# Tuning a nanobody against a Cytophagales toxin

The target was a toxin from Cytophagales: MVLYQLSPAAEEDLIAIWLYLAENASEQVADNIIDELSDACQHLAQNPLTGRNRNELRKDLRSFPVSSYLIFYDIIALNHIVVRRVLHQRRDVNTILEG

The starting nanobody, numbered sequentially along its chain, was: QVQLQESGGGLVQAGGSLTLSCAVSGLIVRNHAVGWFRQAPGKEREFVAAIKVGSGTTYYTDSVKGRFTISRDNAKNTVFLQMNSLKPEDTAVYYCAAPRIFSFGDYSRPEGYSYWGQGTQVTVSS

Backbone model:
Amino acid sequence: MVLYQLSPAAEEDLIAIWLYLAENASEQVADNIIDELSDACQHLAQNPLTGRNRNELRKDLRSFPVSSYLIFYDIIALNHIVVRRVLHQRRDVNTILEG
Amino acid sequence: QVQLQESGGGLVQAGGSLTLSCAVSGLIVRNHAVGWFRQAPGKEREFVAAIKVGSGTTYYTDSVKGRFTISRDNAKNTVFLQMNSLKPEDTAVYYCAAPRIFSFGDYSRPEGYSYWGQGTQVTVSS
């Protein structure tokens, strides 16, 4: 069984991303980016080691780039991840540690 | 909260056409996919079609390919199911469904959908 979960913080990140893109580009662009992020989360659940190890930020945290965003996630079990944050790639690293 | 409302069902002769509509409303981010399922009496709910809202990618069960078309009106958060060349086997209650924020990648599985409409009856007479 392939499974991923979104943390509450990751859900808020996705809402903020959609709102930003809808306001500053279009709803079509916003929908497309959220769709790309969703597909990536599914792929990471199937292949959890694909993301880059980010132990320098937090033990066992991994990241994976999608467009201008980074998906930060933990591996819970075989084919099971929890997405912790979804942040623009130019965001401050300290924000991740506080969140 | 997300709400889905189906419309457009009815009675039609075999070979005829119907268009179903699914209006999606709510206070949170628009759902990323909308799926159509159907359930005939005494049978389990089965997948019909789905559309990814952003990319426009569509999925169909084999028995409806070439006859049904799913589409979306970007301006009004409405998803349509155009049903052509209808057969008596298409008789069912049709439901539209949407995930909370993301679906679980297999758009044919009802477990990936958190919100469901009340259903609209389609009856195809021979």

Every structure and binding outcome here was predicted by computer rather than measured.

## The loops and the target's helices

The first candidate, K52S, removed a CDR2 lysine that formed salt bridges with the target's Asp35 and Asp39. It was predicted to weaken binding. No reliable pose emerged, but serine probably lacked the reach and charge to pair with those acids.

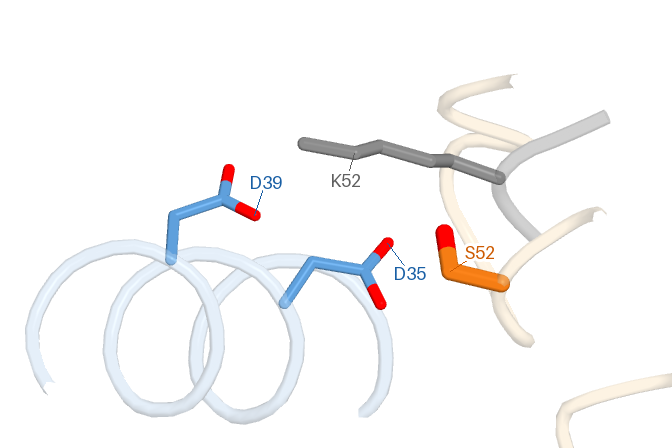
K52S beside target Asp35 and Asp39, with the old side chain gray, the new one orange and target residues blue. These views use one predicted model apiece and draw its polar contacts as dashes; the description keeps to bonds found in a majority of the models.

H32A and F102R came together. The nanobody's His32 had rested on target Ile34, and its Phe102 on target Leu6, Leu14, Ile34, Leu37 and Ser38. The pair came out behind in the prediction. Its placement was uncertain, though that greasy surface would plausibly resist a charge.

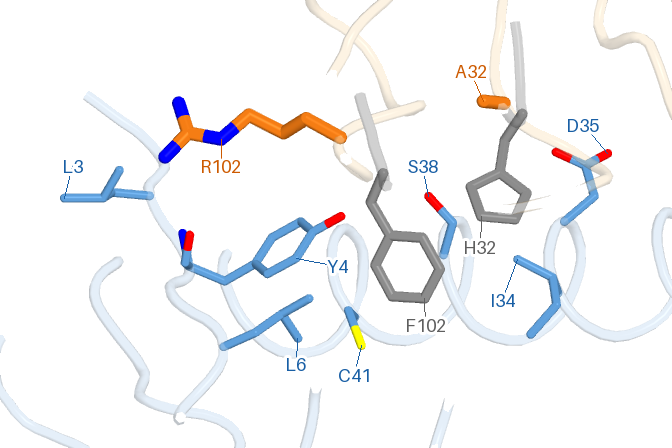
F102R and H32A, overlaid on the earlier pose, near target Leu6, Ile34 and Ser38.

V53P and S103R replaced a valine grazing target Asp31 and a serine with a backbone hydrogen bond to target Tyr4. Predicted binding weakened. Without a trustworthy pose, neither proline's rigidity nor arginine's bulk could be blamed.

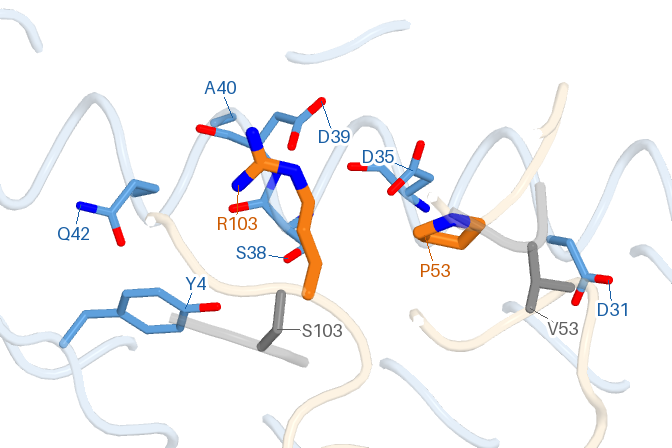
S103R and V53P, overlaid on the earlier pose, near target Tyr4 and Asp31.

In CDR3, R100S exchanged an arginine salt-bridged to target Glu11. This candidate fell behind in the prediction. Its geometry was unresolved, but losing positive charge beside an acid was a likely cause.

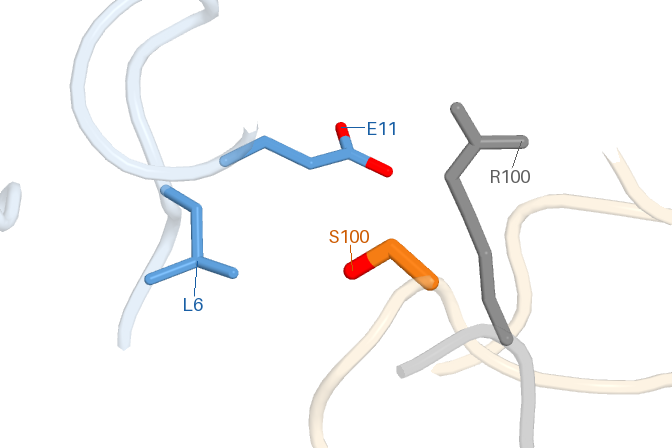
R100S with target Leu6 and Glu11.

R30K and H32Y altered CDR1, where Arg30 lay against target Trp18 and paired with Glu27 and Asp31, while His32 met target Ile34. Predicted binding hardly changed, so the starting sequence remained the working design. The new contacts were unclear, though keeping a charge and a ring may have sufficed.

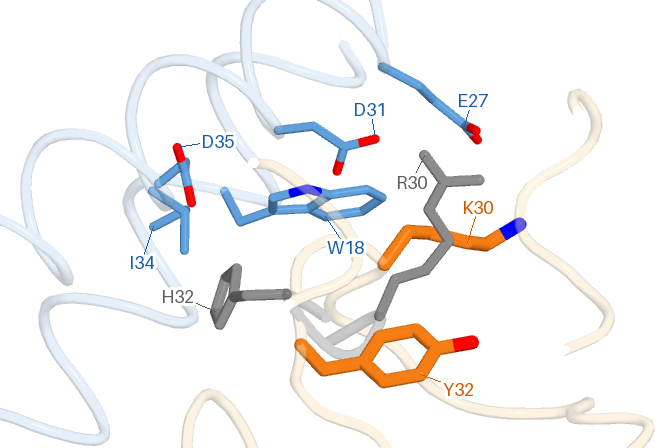
R30K and H32Y near target Trp18, Glu27, Asp31 and Ile34.

## CDR3 between helix and strand

I101F and F102L changed an isoleucine touching target Glu11 and the phenylalanine on the hydrophobic patch around target Leu14. The prediction came out about level, and neither was kept. No dependable pose showed whether both were harmless or their effects cancelled.

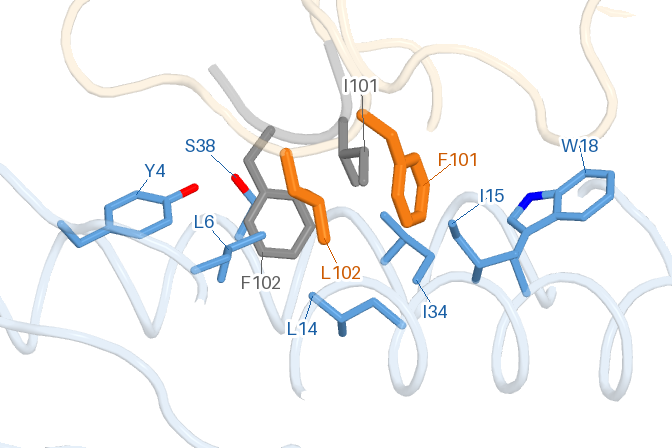
I101F and F102L near target Leu6, Leu14, Trp18 and Ile34.

F102V alone put a smaller, branched side chain in place of that same phenylalanine. It was predicted to strengthen binding and became the working design. Val102 sat against target Tyr4, Leu6 and Ser38, and its neighbors gained contacts: Arg100 with target Glu12, Ile101 with target Leu14, and Phe104 with target Gln5. Removing the ring may have let the whole loop settle better.

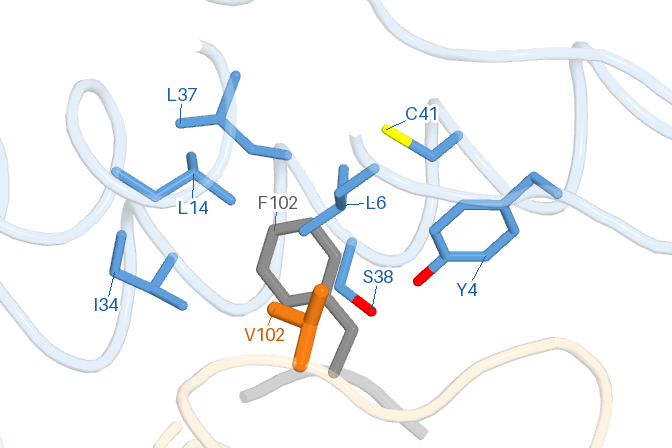
F102V among target Tyr4, Leu6, Leu14 and Ser38.

Next came I101L and Y107S. The nanobody's Ile101 now nestled against target Leu14, Ile15 and Ile34, while its Tyr107 only brushed target Ser38. The candidate came out behind in the prediction. Leu101 retained only target Ile15, and Ser107 had no lasting contact, suggesting that isoleucine's shape fitted better, although the mutations were not separated.

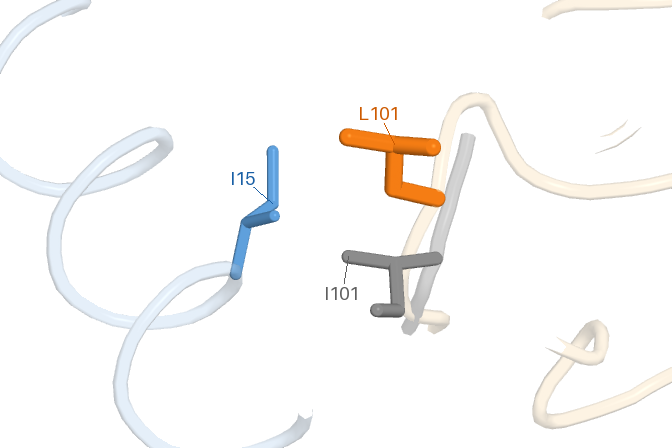
I101L beside target Ile15, with the old binder overlaid on the new pose.

Another candidate combined N31L, S55K, S103G and F104Y. In the nanobody, Asn31 had no stable partner, Ser55 and Ser103 made backbone hydrogen bonds to target Asp35 and Tyr4 respectively, and Phe104 leaned on target Gln5. The set came out ahead in the prediction, and all four were carried forward.

Lys55 lay along target Asp35 and formed a salt bridge with Asp39, while Tyr104 covered target Gln5 and Leu6. Gly103 skimmed target Tyr4, and Leu31 stayed unengaged. Elsewhere, the nanobody's Arg109 gained target Leu3 and its Val29 lost target Ile15. The added charge pair and broader strand contact plausibly helped, but no mutation could be credited alone.

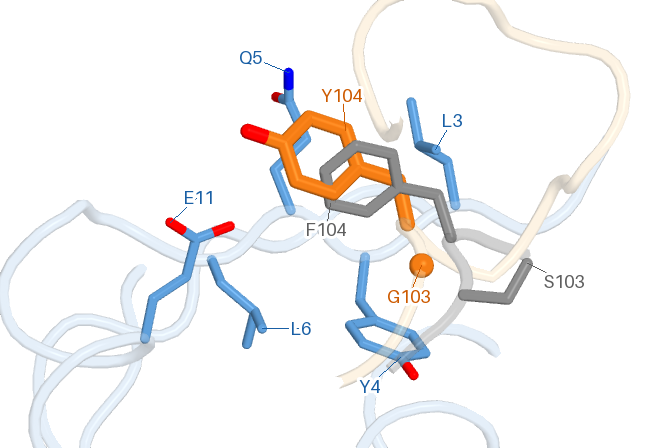
F104Y and S103G along target Leu3, Tyr4, Gln5 and Leu6.

R100I and G105L replaced the arginine that engaged target Glu11, Glu12 and Ile15, and a glycine lightly touching target Tyr4 and Gln42. Predicted binding weakened sharply, with no credible pose. Lost charge, a crowded loop or both could have been responsible.

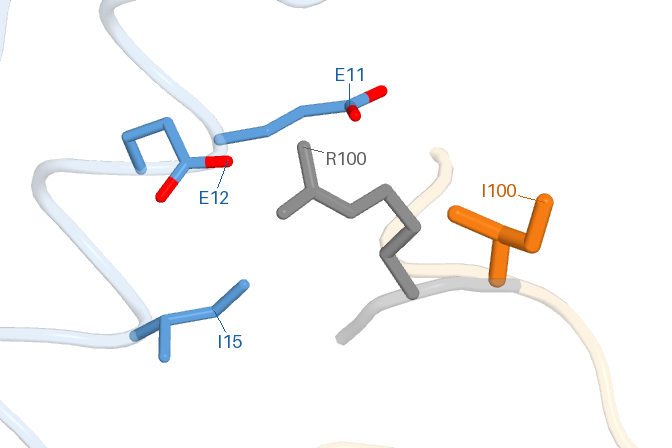
R100I with target Glu11, Glu12 and Ile15.

## Around the target's Trp18 and Ile34

R30K was then paired with D106P. The nanobody's Arg30 had contacted target Trp18 and Asp31, and its Asp106 had grazed the target's first three residues. The pair landed far behind in the prediction. Lys30 kept both partners and added a salt bridge to target Glu27, but CDR3 traded contacts with target Ile15 and Leu3 for packing against Glu11 and Leu6. Since R30K had appeared in a neutral candidate, a proline-distorted loop seemed the likelier cause.

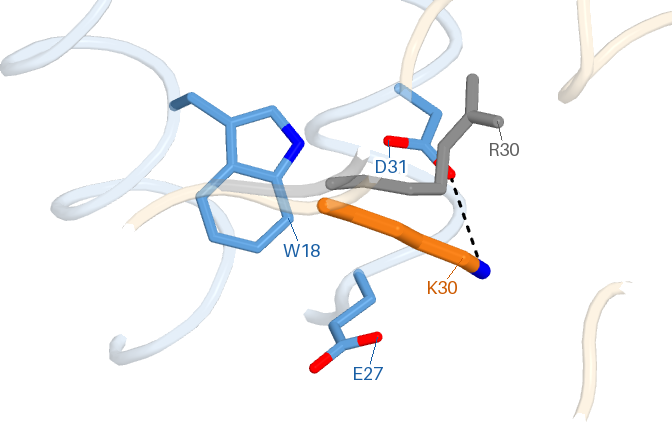
R30K beside target Trp18, Glu27 and Asp31.

H32A, now alone, removed the ring resting on target Ile34. It was predicted to weaken binding greatly. The pose was uncertain, but alanine was probably too small to fill the space, consistent with the earlier tolerance of tyrosine.

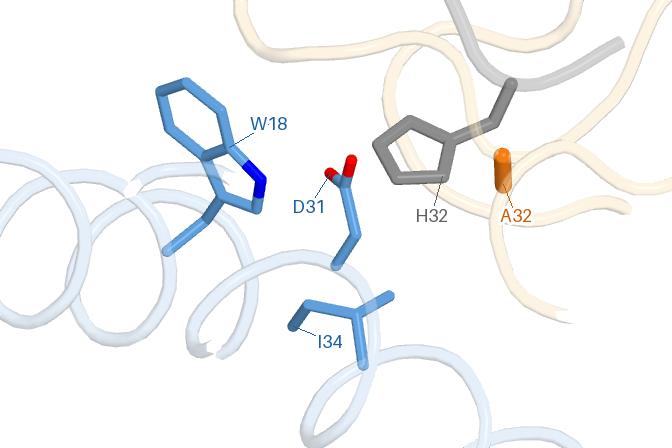
H32A near target Trp18, Asp31 and Ile34.

V29A and Y104P changed a valine against target Trp18 and Leu19 and the tyrosine over target Gln5 and Leu6. Modelled binding dropped steeply. Ala29 lost steady contact, and Pro104 merely brushed target Leu3 and Tyr4. Stripping packing from two separate places likely outweighed the contacts gained elsewhere.

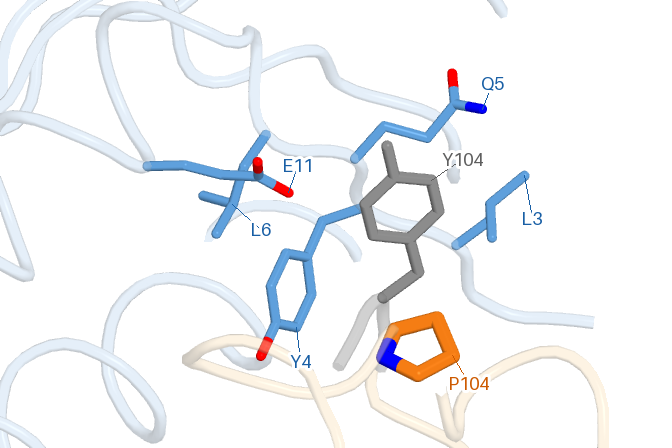
Y104P along target Leu3, Tyr4, Gln5 and Leu6.

I28F, I101T, V102E and G103W arrived together. The nanobody's Ile101 had pressed against target Leu14, Ile15, Trp18 and Ile34, while the other three touched the target only lightly. This candidate trailed far behind in the prediction and could not be placed reliably. Polar groups facing a hydrophobic patch were one plausible problem, and two bulky new rings another.

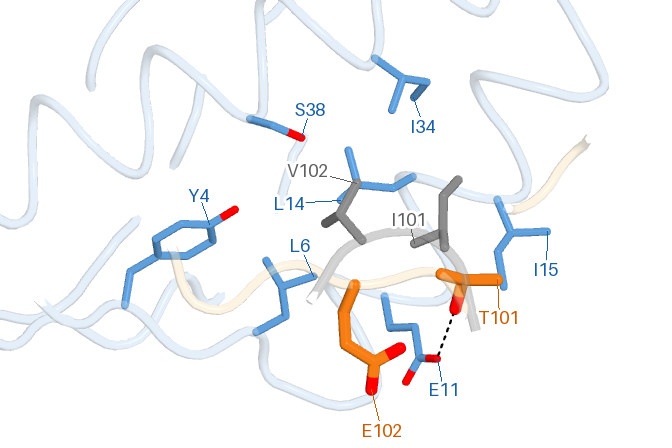
I101T and V102E near target Leu6, Leu14, Ile15 and Ile34.

## The acidic patches and the strand

R100K swapped the arginine on target Glu11, Glu12 and Ile15 for another positive residue. Predicted binding was essentially unchanged, and arginine stayed. Lys100 scarcely reached target Glu11, suggesting that charge here mattered more than particular salt bridges.

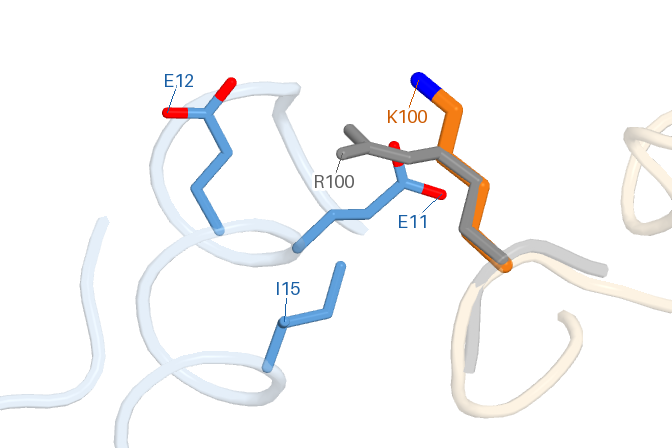
R100K with target Glu11, Glu12 and Ile15.

R30H and R109L replaced two arginines, the first on target Trp18 and Asp31, the second on target Leu3. Together they were predicted to strengthen binding, and both joined the working design. His30 lay against target Trp18 and hydrogen-bonded to Glu27 and Asp31, while Leu109 kept target Leu3. The nanobody's Ile28 and Val29 both gained target Ile15. A snugger CDR1 or a greasier partner for the strand could have explained the gain.

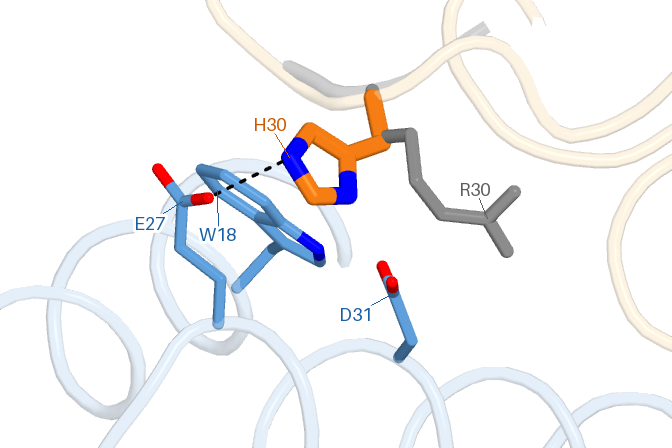
R30H beside target Trp18, Glu27 and Asp31.

K55R, R100I, Y104H and S114D formed another candidate. Lys55 had paired with target Asp39, and Arg100 with target Glu11 and Glu12. Tyr104 had covered target Gln5 and Leu6, and Ser114 had grazed target Glu11. The prediction put it far behind. Arg55 kept its salt bridge and His104 added hydrogen bonds to the target strand's backbone, but Ile100 held only target Ile15, and Asp114 sat near the like-charged target Glu11. Replacing attraction with repulsion probably contributed.

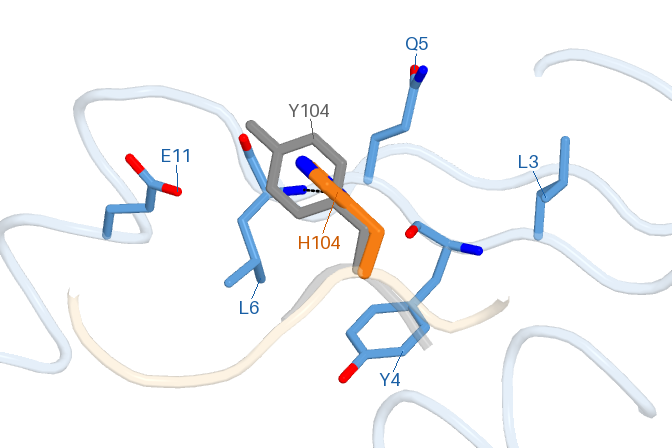
Y104H along target Tyr4, Gln5 and Leu6.

## The whole interface

The best design carried R30H, N31L, S55K, F102V, S103G, F104Y and R109L. It came out far ahead of the start in the prediction, with moderate confidence in its modelled interface.

Its sequence was: QVQLQESGGGLVQAGGSLTLSCAVSGLIVHLHAVGWFRQAPGKEREFVAAIKVGKGTTYYTDSVKGRFTISRDNAKNTVFLQMNSLKPEDTAVYYCAAPRIVGYGDYSLPEGYSYWGQGTQVTVSS

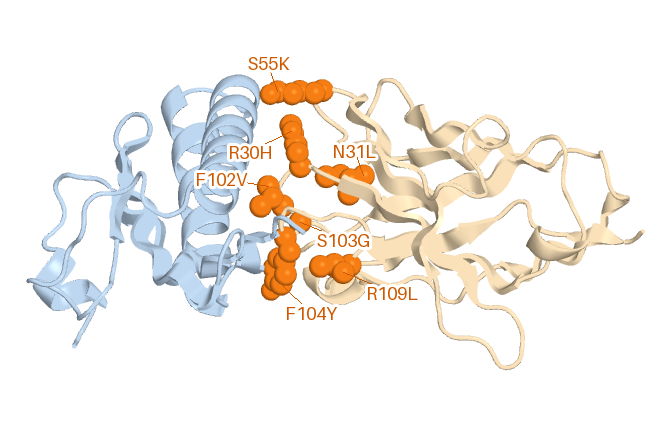
The final complex, with the target pale blue, the binder pale orange and mutated side chains as orange spheres.

The predictions favored hydrophobic packing flanked by positive charge. On the nanobody, that meant isoleucine at 101 against target Leu14, Ile15 and Ile34, with a compact valine at 102. It also meant lysines at 52 and 55 facing target Asp39, and arginine or lysine at 100 near target Glu11. In CDR1 they favored a ring at 32 against target Ile34. The nanobody's Val29 and His30 at target Trp18, and its Tyr104 and Leu109 along the target strand, were supported only by combined mutations.

The predictions most clearly disfavored removing the charge at nanobody position 52 or 100, or shrinking 32 to alanine. More tentatively, they argued against a charge at 102, prolines in the binding loops and an acid near target Glu11.